# Redesigning a minibinder against chorismate mutase

The target, chorismate mutase from Alphaproteobacteria: MPSMEDLLSKMTNIMAMRLRLMPEVAMHKWNNQLPVFDAAREEELLDKLTQMAMEFGIAEEAAKQLLQGQMDVAKKWQEEMISQWRHDHVGVFSNARDLHHEIRPEVAKFSKAMLEHVALLISMNISISQTPPCPADIPEIFWQEAFEALRNAVNHGQ

The starting binder, a 64-residue minibinder: MIPLDDLSRESRSQLRIEALLLAHEQNPGGDIEESIDEADRFYRAAVSGATDATDAELDALEEI

Predicted starting complex, target first:
């Protein structure tokens, strides 16, 4: 039986793996002059994924807040990178992975796994009090905000 | 084994949780991606006709 610490570490690593894909998503949007944000699309994503999270065992409000928190962090980080590239007059990224065939399948895999592990920790009545150390390759402010969303869902997702 | 439509939502969620626990037990301290894939295999072995997500759900998961 995996320990509570092991399961928490796995959920945290899955969140980190999804976040690490955000620079690649941003590069695609930069290369193609696409916006980071679409309010109508975000609402649609939130509605559909809240139903999936509820299917996994996460209460509706916790699911909405978790998903909104993760989308907000992804949006903010992408916006920050694109703003910096604009100021630096960066050209097109030539070695980015294919968005449709390579990046999006990984985003989907880690997003689903993240929801599944939140549901698992909720089912075990685990309470999370501390944010784990921020990885070197993720900005601290985004790490803190993303993990806060996970923690709130696990602590209040019954 | 068990048809998806014959299970309640609670039973489906419990089987998914059990598949996750089994995958982590069989791959302790191992690669997280391997554990994710193994959990999907265990769940699909327990529930006939299961897909982990509809096409619409997969599209949404890709964009979050």
């Amino acid at each position: 039986m995996p320990s509570m610490e092991d399961l928490l570490s796995k959920m945290t690593n899955i969140m980190a793996m999804r976040l690490r894909l955000m620079p690649e998503v941003a590069m695609h949007k930069w290369n193609n002059q696409l916006p980071v944000f679409d309010a109508a699309r975000e609402e649609e994503l939130l509605d559909k994924l809240t139903q999936m999270a509820m299917e996994f065992g996460i209460a509706e409000e916790a699911a909405k807040q978790l998903l909104q928190g993760q989308m907000d962090v992804a949006k903010k980080w992408q916006e920050e990178m694109i703003s910096q590239w604009r100021h630096d007059h960066v050209g097109v990224f030539s070695n980015a992975r294919d968005l449709h065939h390579e990046i999006r399948p990984e985003v989907a895999k880690f997003s689903k796994a993240m929801l599944e592990h939140v549901a698992l920790l909720i089912s075990m009545n685990i309470s999370i009090s501390q944010t784990p150390p921020c990885p070197a390759d993720i900005p601290e402010i985004f790490w803190q905000e993303a993990f806060e969303a996970l923690r709130n869902a696990v602590n209040h997702g019954q | 084994m068990i048809p998806l439509d014959d299970l309640s939502r609670e039973s489906r969620s419990q089987l998914r949780i059990e598949a996750l626990l089994l995958a982590h037990e069989q791959n302790p301290g191992g690669d997280i991606e391997e554990s994710i894939d193994e959990a999907d295999r265990f769940y699909r072995a327990a529930v006939s006709g299961a897909t982990d997500a509809t096409d619409a759900e997969l599209d949404a998961l890709e964009e979050i």

The site was largely helical, mixing exposed hydrophobic side chains with charged ones. The binder's first helix lay against target Phe56 and Leu120, its second against Ile14 and Phe110, and its third against Leu49 and Met52. All structures here were computed, and every effect on binding came from a calculated interface score rather than an experiment.

## 1. Position 16

Leucine in place of Arg16, in the binder's first helix, was predicted to diminish binding sharply. The arginine had rested against target Phe56 and formed a salt bridge with Glu116, despite the like charge of target Lys112 nearby. With leucine, no reliable complex emerged, suggesting that this partly charged surface needed arginine's reach or polar tip. The starting sequence remained the working design.

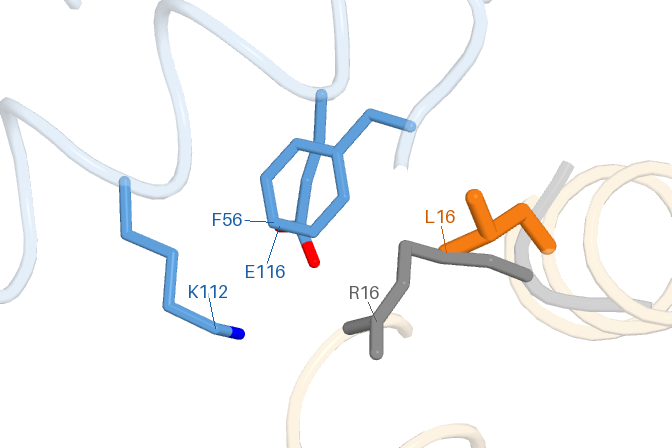
Leucine (orange) in place of binder Arg16 (gray), overlaid on the earlier pose, with target Phe56, Lys112 and Glu116 in blue. Only one of the repeated predictions is pictured each time, with dashes for its possible hydrogen bonds; the description keeps to bonds found in a majority of the models.

## 2. Positions 63 and 64

Aspartate in place of Glu63 and leucine in place of Ile64, at the binder's C-terminal end, made a design superior by the score. The shorter acid preserved the salt bridge to target Arg41 and the contact with Leu45. Leu64 kept isoleucine's backbone hydrogen bond to target Arg18 and its packing with Leu49, Met71 and Ser111, while also reaching Leu67. Binder Asp59 now paired with target Arg41 too. The end of the chain may have seated better, though neither replacement could be credited alone. Both entered the working design.

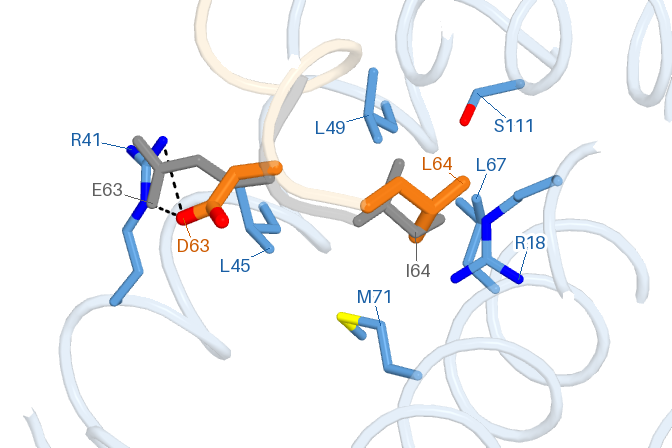
Aspartate and leucine in place of binder Glu63 and Ile64, with target Arg18, Arg41, Leu45, Leu49, Leu67, Met71 and Ser111.

## 3. Position 61

Glutamine in place of Leu61, in the third helix, was predicted to diminish binding. Leucine had nestled among target Leu49, Met52, Ala108, Ser111 and Lys112, whereas glutamine only grazed Arg104 and Ala108. Binder Ala56 and Glu57 also lost their contacts. A polar amide was probably a poor occupant for this largely hydrophobic pocket, and Leu61 stayed.

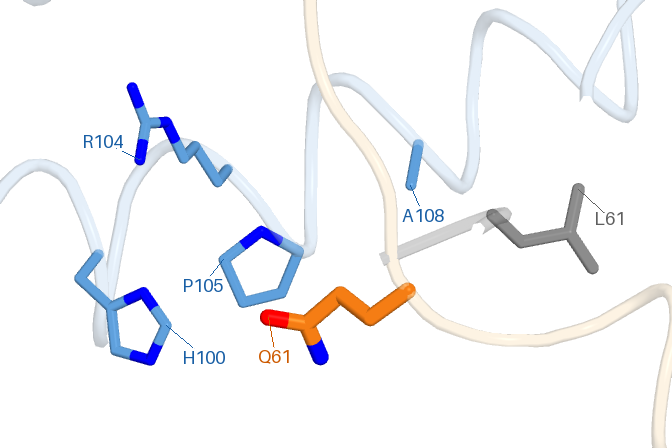
Glutamine in place of binder Leu61, with the old binder overlaid on the new pose, beside target His100, Arg104, Pro105 and Ala108.

## 4. Position 4

Tyrosine in place of Leu4, in the N-terminal loop, was predicted to boost binding. Leucine had made no lasting contact, but tyrosine hydrogen-bonded to target Glu55. Its length and hydroxyl group plausibly let an idle position reach that carboxylate. Tyr4 was carried forward.

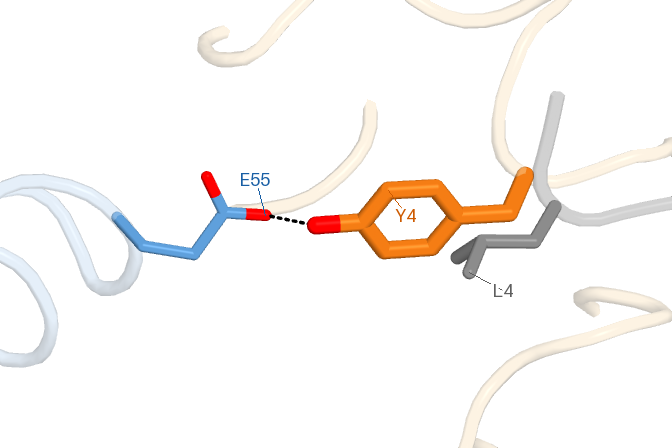
Tyrosine in place of binder Leu4, with target Glu55.

## 5. Position 61

With phenylalanine in place of Leu61, the design was greatly inferior by the score. The ring kept most of leucine's partners, losing target Met52 and reaching Phe56 and Leu115. Elsewhere, contacts shifted: binder Asp63 gained a salt bridge to target Arg104, but the Tyr4 hydrogen bond and the bridge from binder Asp52 to target Lys112 disappeared. Taken with the glutamine result, this suggested a pocket selective for shape as well as hydrophobicity. Leucine was retained.

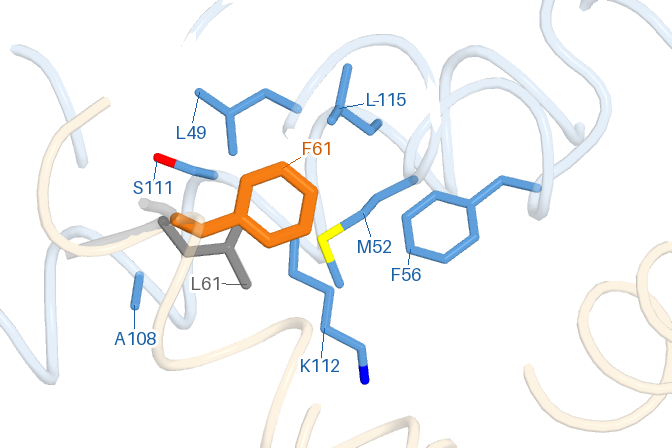
Phenylalanine in place of binder Leu61, with target Leu49, Met52, Phe56, Ala108, Ser111, Lys112 and Leu115.

## 6. Position 56

Glutamate in place of Ala56, in the third helix, left predicted binding essentially unchanged. Both side chains lay against target Lys48, and the acid formed no salt bridge with it. Nearby opposite charges evidently need not pair. Some contacts elsewhere lapsed, and the working design kept alanine.

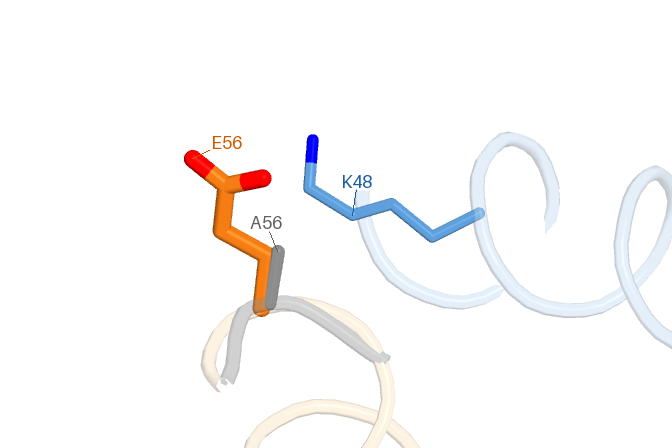
Glutamate in place of binder Ala56, with target Lys48.

## 7. Position 24

Asparagine in place of His24, in the first helix, came out about level by the score. Histidine had touched target Pro2, Leu7 and Lys10 and hydrogen-bonded to His117. Asparagine preserved the His117 bond and the Pro2 and Leu7 contacts, and met Lys10 through a hydrogen bond. A compact amide could apparently do much the same job as the imidazole. His24 was kept.

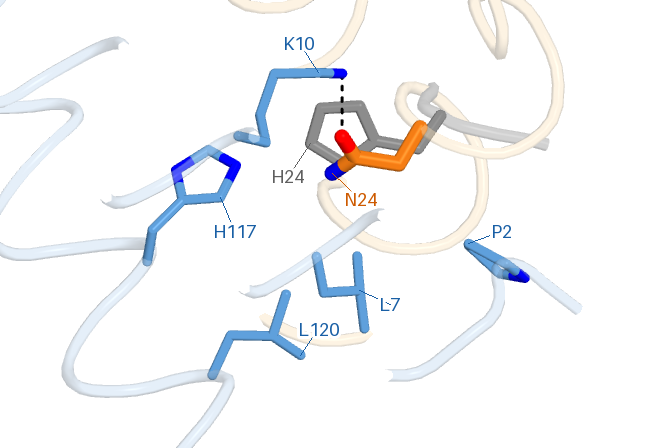
Asparagine in place of binder His24, with target Pro2, Leu7, Lys10, His117 and Leu120.

## 8. Position 13

Alanine in place of Ser13, in the first helix, was predicted to diminish binding. Either residue packed against target Phe56, and the design even gained a salt bridge from binder Arg9 to target Glu55 and a hydrogen bond from binder His24 to target Lys10. The contacts did not explain the decline, and the replacement was set aside.

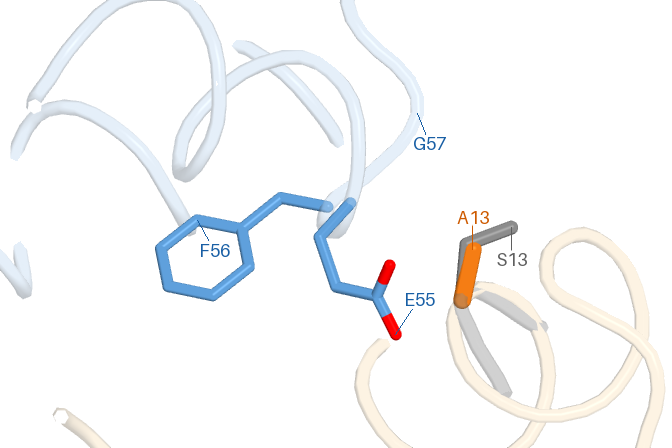
Alanine in place of binder Ser13, with target Glu55, Phe56 and Gly57.

## 9. Positions 20 and 61

Valine in place of Leu20, combined with phenylalanine in place of Leu61, was far inferior by the score. Leu20, in the first helix, had lain across target Glu116, His117 and Leu120, while Leu61 had filled the pocket by Leu49 and Met52. No dependable binding arrangement was found. Phenylalanine had already been costly alone, so this design revealed little about valine. Neither was adopted.

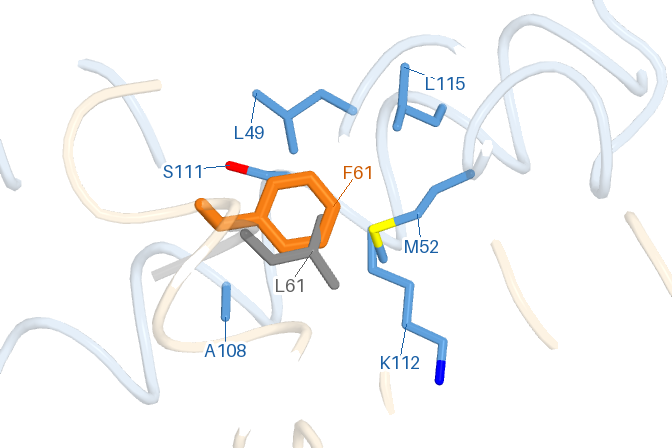
Phenylalanine in place of binder Leu61, with target Leu49, Met52, Ala108, Ser111, Lys112 and Leu115.

## 10. Position 20

On its own, valine in place of Leu20 was predicted to diminish binding severely. The complex again could not be modelled with confidence. Valine is shorter than leucine and less comfortable in a helix, so it may have failed to span target Glu116, His117 and Leu120, or unsettled the binder itself. The working design held on to Leu20.

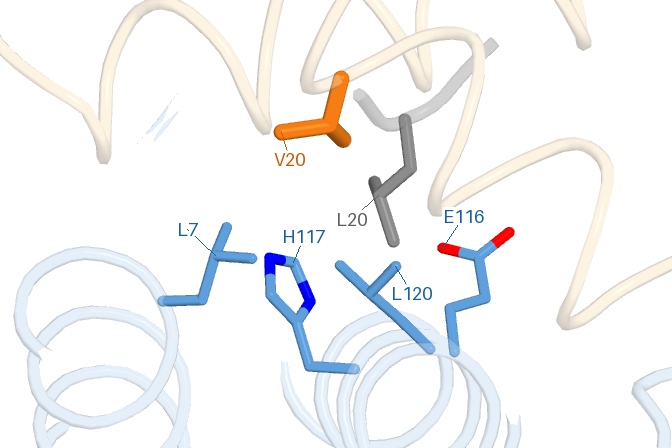
Valine in place of binder Leu20, overlaid on the earlier pose, with target Leu7, Glu116, His117 and Leu120.

## 11. Position 9

Tyrosine in place of Arg9, in the first helix, proved markedly inferior by the score. The ring lay against target Glu55, as arginine had, while binder Glu57 now sat close to that same acid. Removing a positive charge beside these carboxylates probably worsened the electrostatics, although the contacts only partly accounted for so large a drop. Arg9 remained.

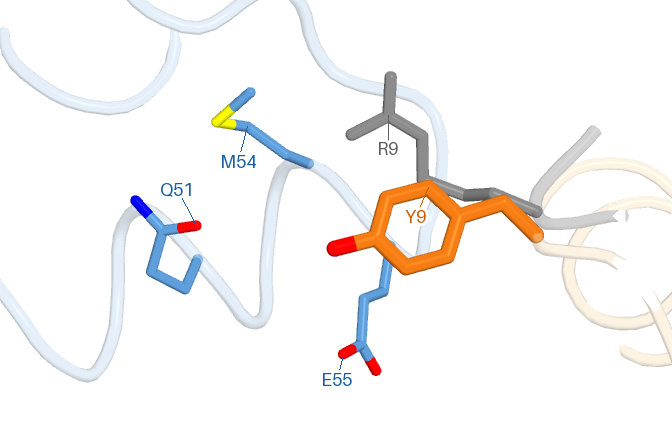
Tyrosine in place of binder Arg9, with target Gln51, Met54 and Glu55.

## 12. Positions 13 and 58

Alanine in place of Ser13, together with glutamine in place of Leu58, was predicted to boost binding. Ala13 still rested on target Phe56, and Gln58, in the third helix, merely brushed target Ala108, as leucine had. The salt bridge from binder Arg9 to target Glu55 reappeared.

Alanine alone had lowered the score from this same working design, so the gain depended on Gln58, by itself or in combination. A polar residue may have suited that marginal position, but the contacts offered no clear reason. Both replacements were carried forward.

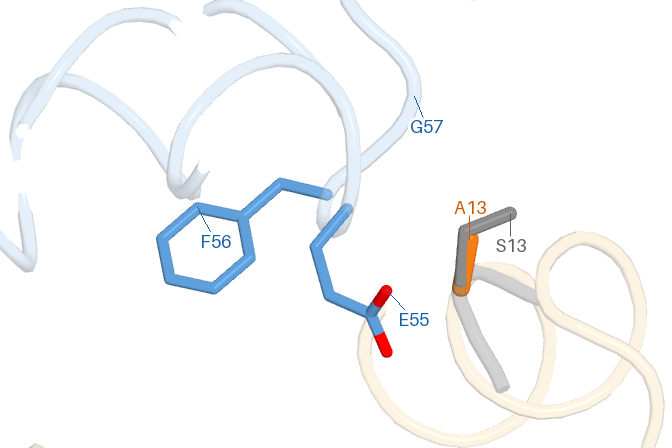
Alanine in place of binder Ser13, with target Glu55, Phe56 and Gly57.

## 13. Position 24

Arginine in place of His24 was predicted to diminish binding drastically. Histidine had fitted among target Pro2, Leu7, Lys10 and His117, hydrogen-bonding to the last; arginine yielded no trustworthy placement of the binder. Since asparagine had been tolerated, the likely trouble was excess length or a positive charge beside target Lys10. Histidine stayed.

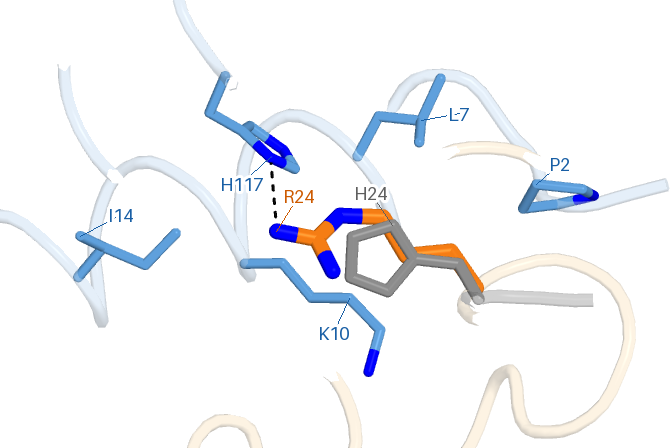
Arginine in place of binder His24, with target Pro2, Leu7, Lys10, Ile14 and His117.

## 14. Positions 12 and 16

Tyrosine in place of Arg12 and leucine in place of Arg16 gave a design much inferior by the score. These first-helix arginines had formed salt bridges to target Glu55 and Glu116, respectively, and without them the binder's position became uncertain. Leu16 alone had done the same to the starting design, leaving tyrosine's contribution unknown. Both arginines were kept.

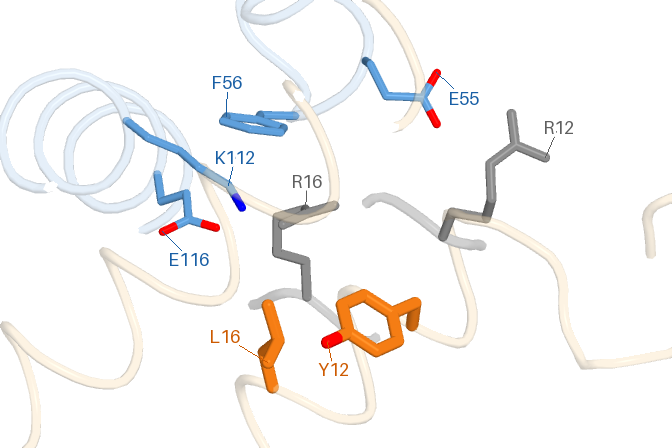
Tyrosine and leucine in place of binder Arg12 and Arg16, overlaid on the earlier pose, with target Glu55, Phe56, Lys112 and Glu116.

## 15. Positions 20 and 62

A steep fall in binding was predicted for glutamate in place of Leu20 with lysine in place of Glu62. Leu20 had packed against target Glu116 and Leu120, and Glu62, in the third helix, had touched Ala108 and paired with Arg104. No credible complex resulted. Each replacement would put a charge beside a like charge on the target, so either could have been responsible. Both were discarded.

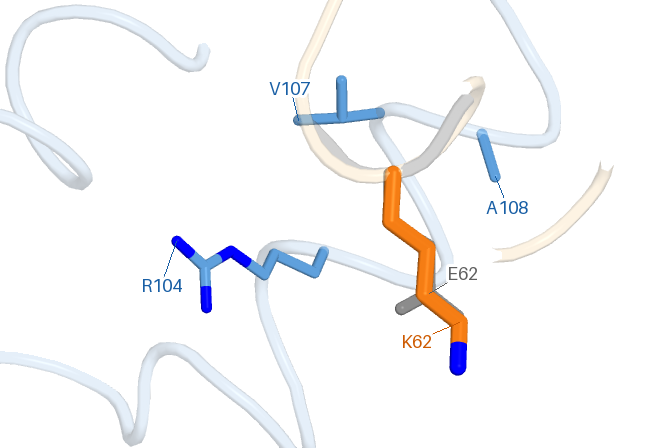
Lysine in place of binder Glu62, with target Arg104, Val107 and Ala108.

## 16. Positions 12 and 40

Alanine in place of Arg12 and serine in place of Asp40 left the design heavily inferior by the score. Arg12 had formed a salt bridge with target Glu55, and Asp40, in the second helix, with target Lys112. Neither small, neutral successor stayed in touch with the target. The Tyr4 hydrogen bond and the bridge from binder Asp37 to target Lys109 also went. Lost charge pairing was the likely cause, though it could not be assigned to one position. The working design was unchanged.

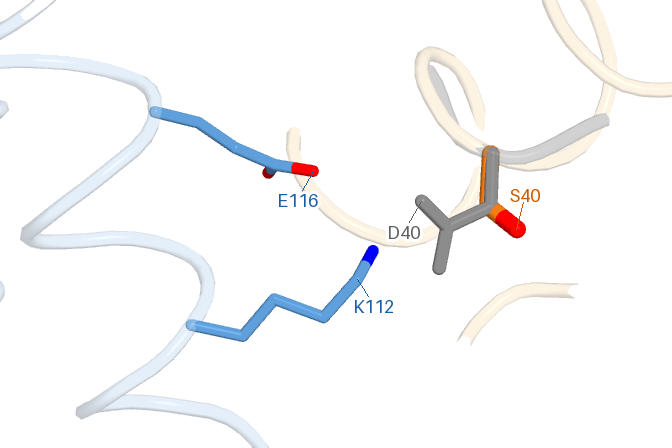
Serine in place of binder Asp40, with target Lys112 and Glu116.

## 17. Position 32

Tryptophan in place of Ile32, in the second helix, was predicted to boost binding. Isoleucine had covered target Lys10, Ile14 and Met17; the indole kept these and extended to Phe110 and Ala113. This broad, mostly hydrophobic patch apparently had room for a larger side chain. Binder Ile17 also reached target Ala119 and Ser123. Binder Arg16 lost its salt bridge to target Glu116, so that bond was seemingly dispensable here. Trp32 joined the working design.

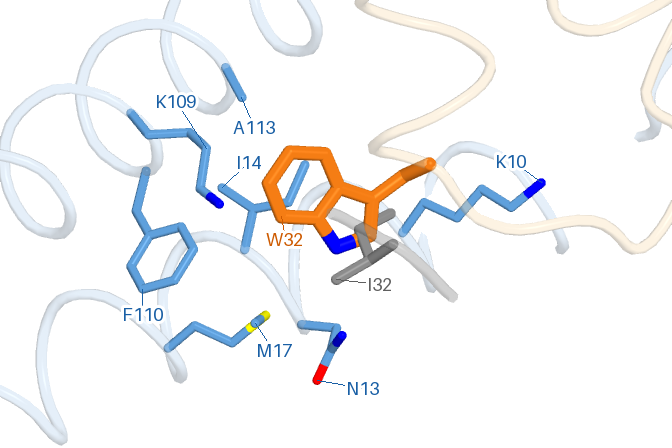
Tryptophan in place of binder Ile32, with target Lys10, Asn13, Ile14, Met17, Lys109, Phe110 and Ala113.

## 18. Positions 24 and 32

Asparagine in place of His24, paired with valine in place of Trp32, was predicted to diminish binding substantially. Asn24 again hydrogen-bonded to target Lys10 and His117. Val32 touched target Lys10, Asn13 and Ile14 but gave up Met17, Phe110 and Ala113. Asparagine had been neutral in an earlier background, making the lost tryptophan packing the likelier cause, though valine was not tested alone. Neither replacement was kept.

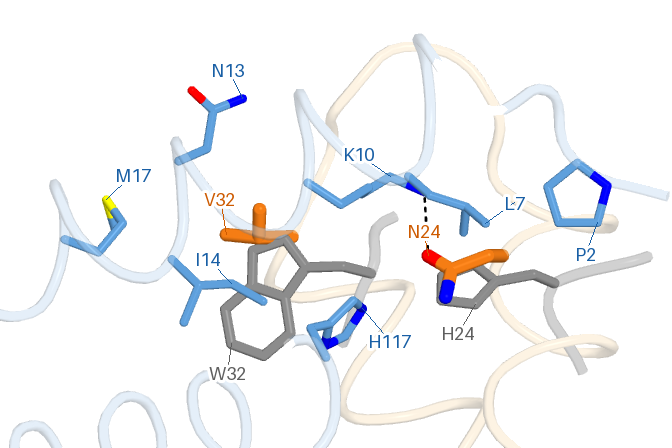
Asparagine and valine in place of binder His24 and Trp32, with target Pro2, Leu7, Lys10, Asn13, Ile14, Met17 and His117.

## The final design

Design 17 was the best overall, far superior to the start by the score, with a confidently modelled interface. It carried the replacements Tyr4, Ala13, Trp32, Gln58, Asp63 and Leu64.

Its sequence: MIPYDDLSRESRAQLRIEALLLAHEQNPGGDWEESIDEADRFYRAAVSGATDATDAEQDALEDL

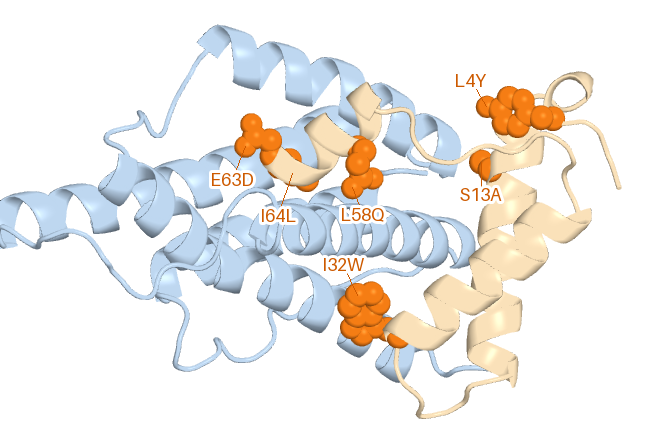
The whole final complex, with the target pale blue, the binder pale orange and side chains differing from the start as orange spheres.

## What the target wanted

The predictions favored hydrophobic side chains sized to each patch. Binder position 32 did best with a large aromatic over target Ile14, Met17 and Phe110. Leucine was preferred at position 20, against target His117 and Leu120, and at 61, in the pocket by target Leu49 and Met52. Leu64, reaching target Leu67 and Met71, was favored together with Asp63.

Around these anchors, the predictions favored complementary polar groups: binder Tyr4, Arg9 and Arg12 facing target Glu55, Arg16 beside target Phe56, and acids at binder positions 59, 62 and 63 facing target Arg41 and Arg104. Position 24 suited a compact hydrogen-bonding partner for target His117, either histidine or asparagine. Gln58 helped alongside Ala13, for unclear reasons.

The computed results argued against shortening Leu20, making position 61 polar or aromatic, putting arginine at 24, or trading Arg9 or Arg16 for the uncharged residues tried. Less directly, through paired replacements, they also discouraged shrinking position 32, removing the salt bridges of Arg12 and Asp40 together, and bringing like charges face to face.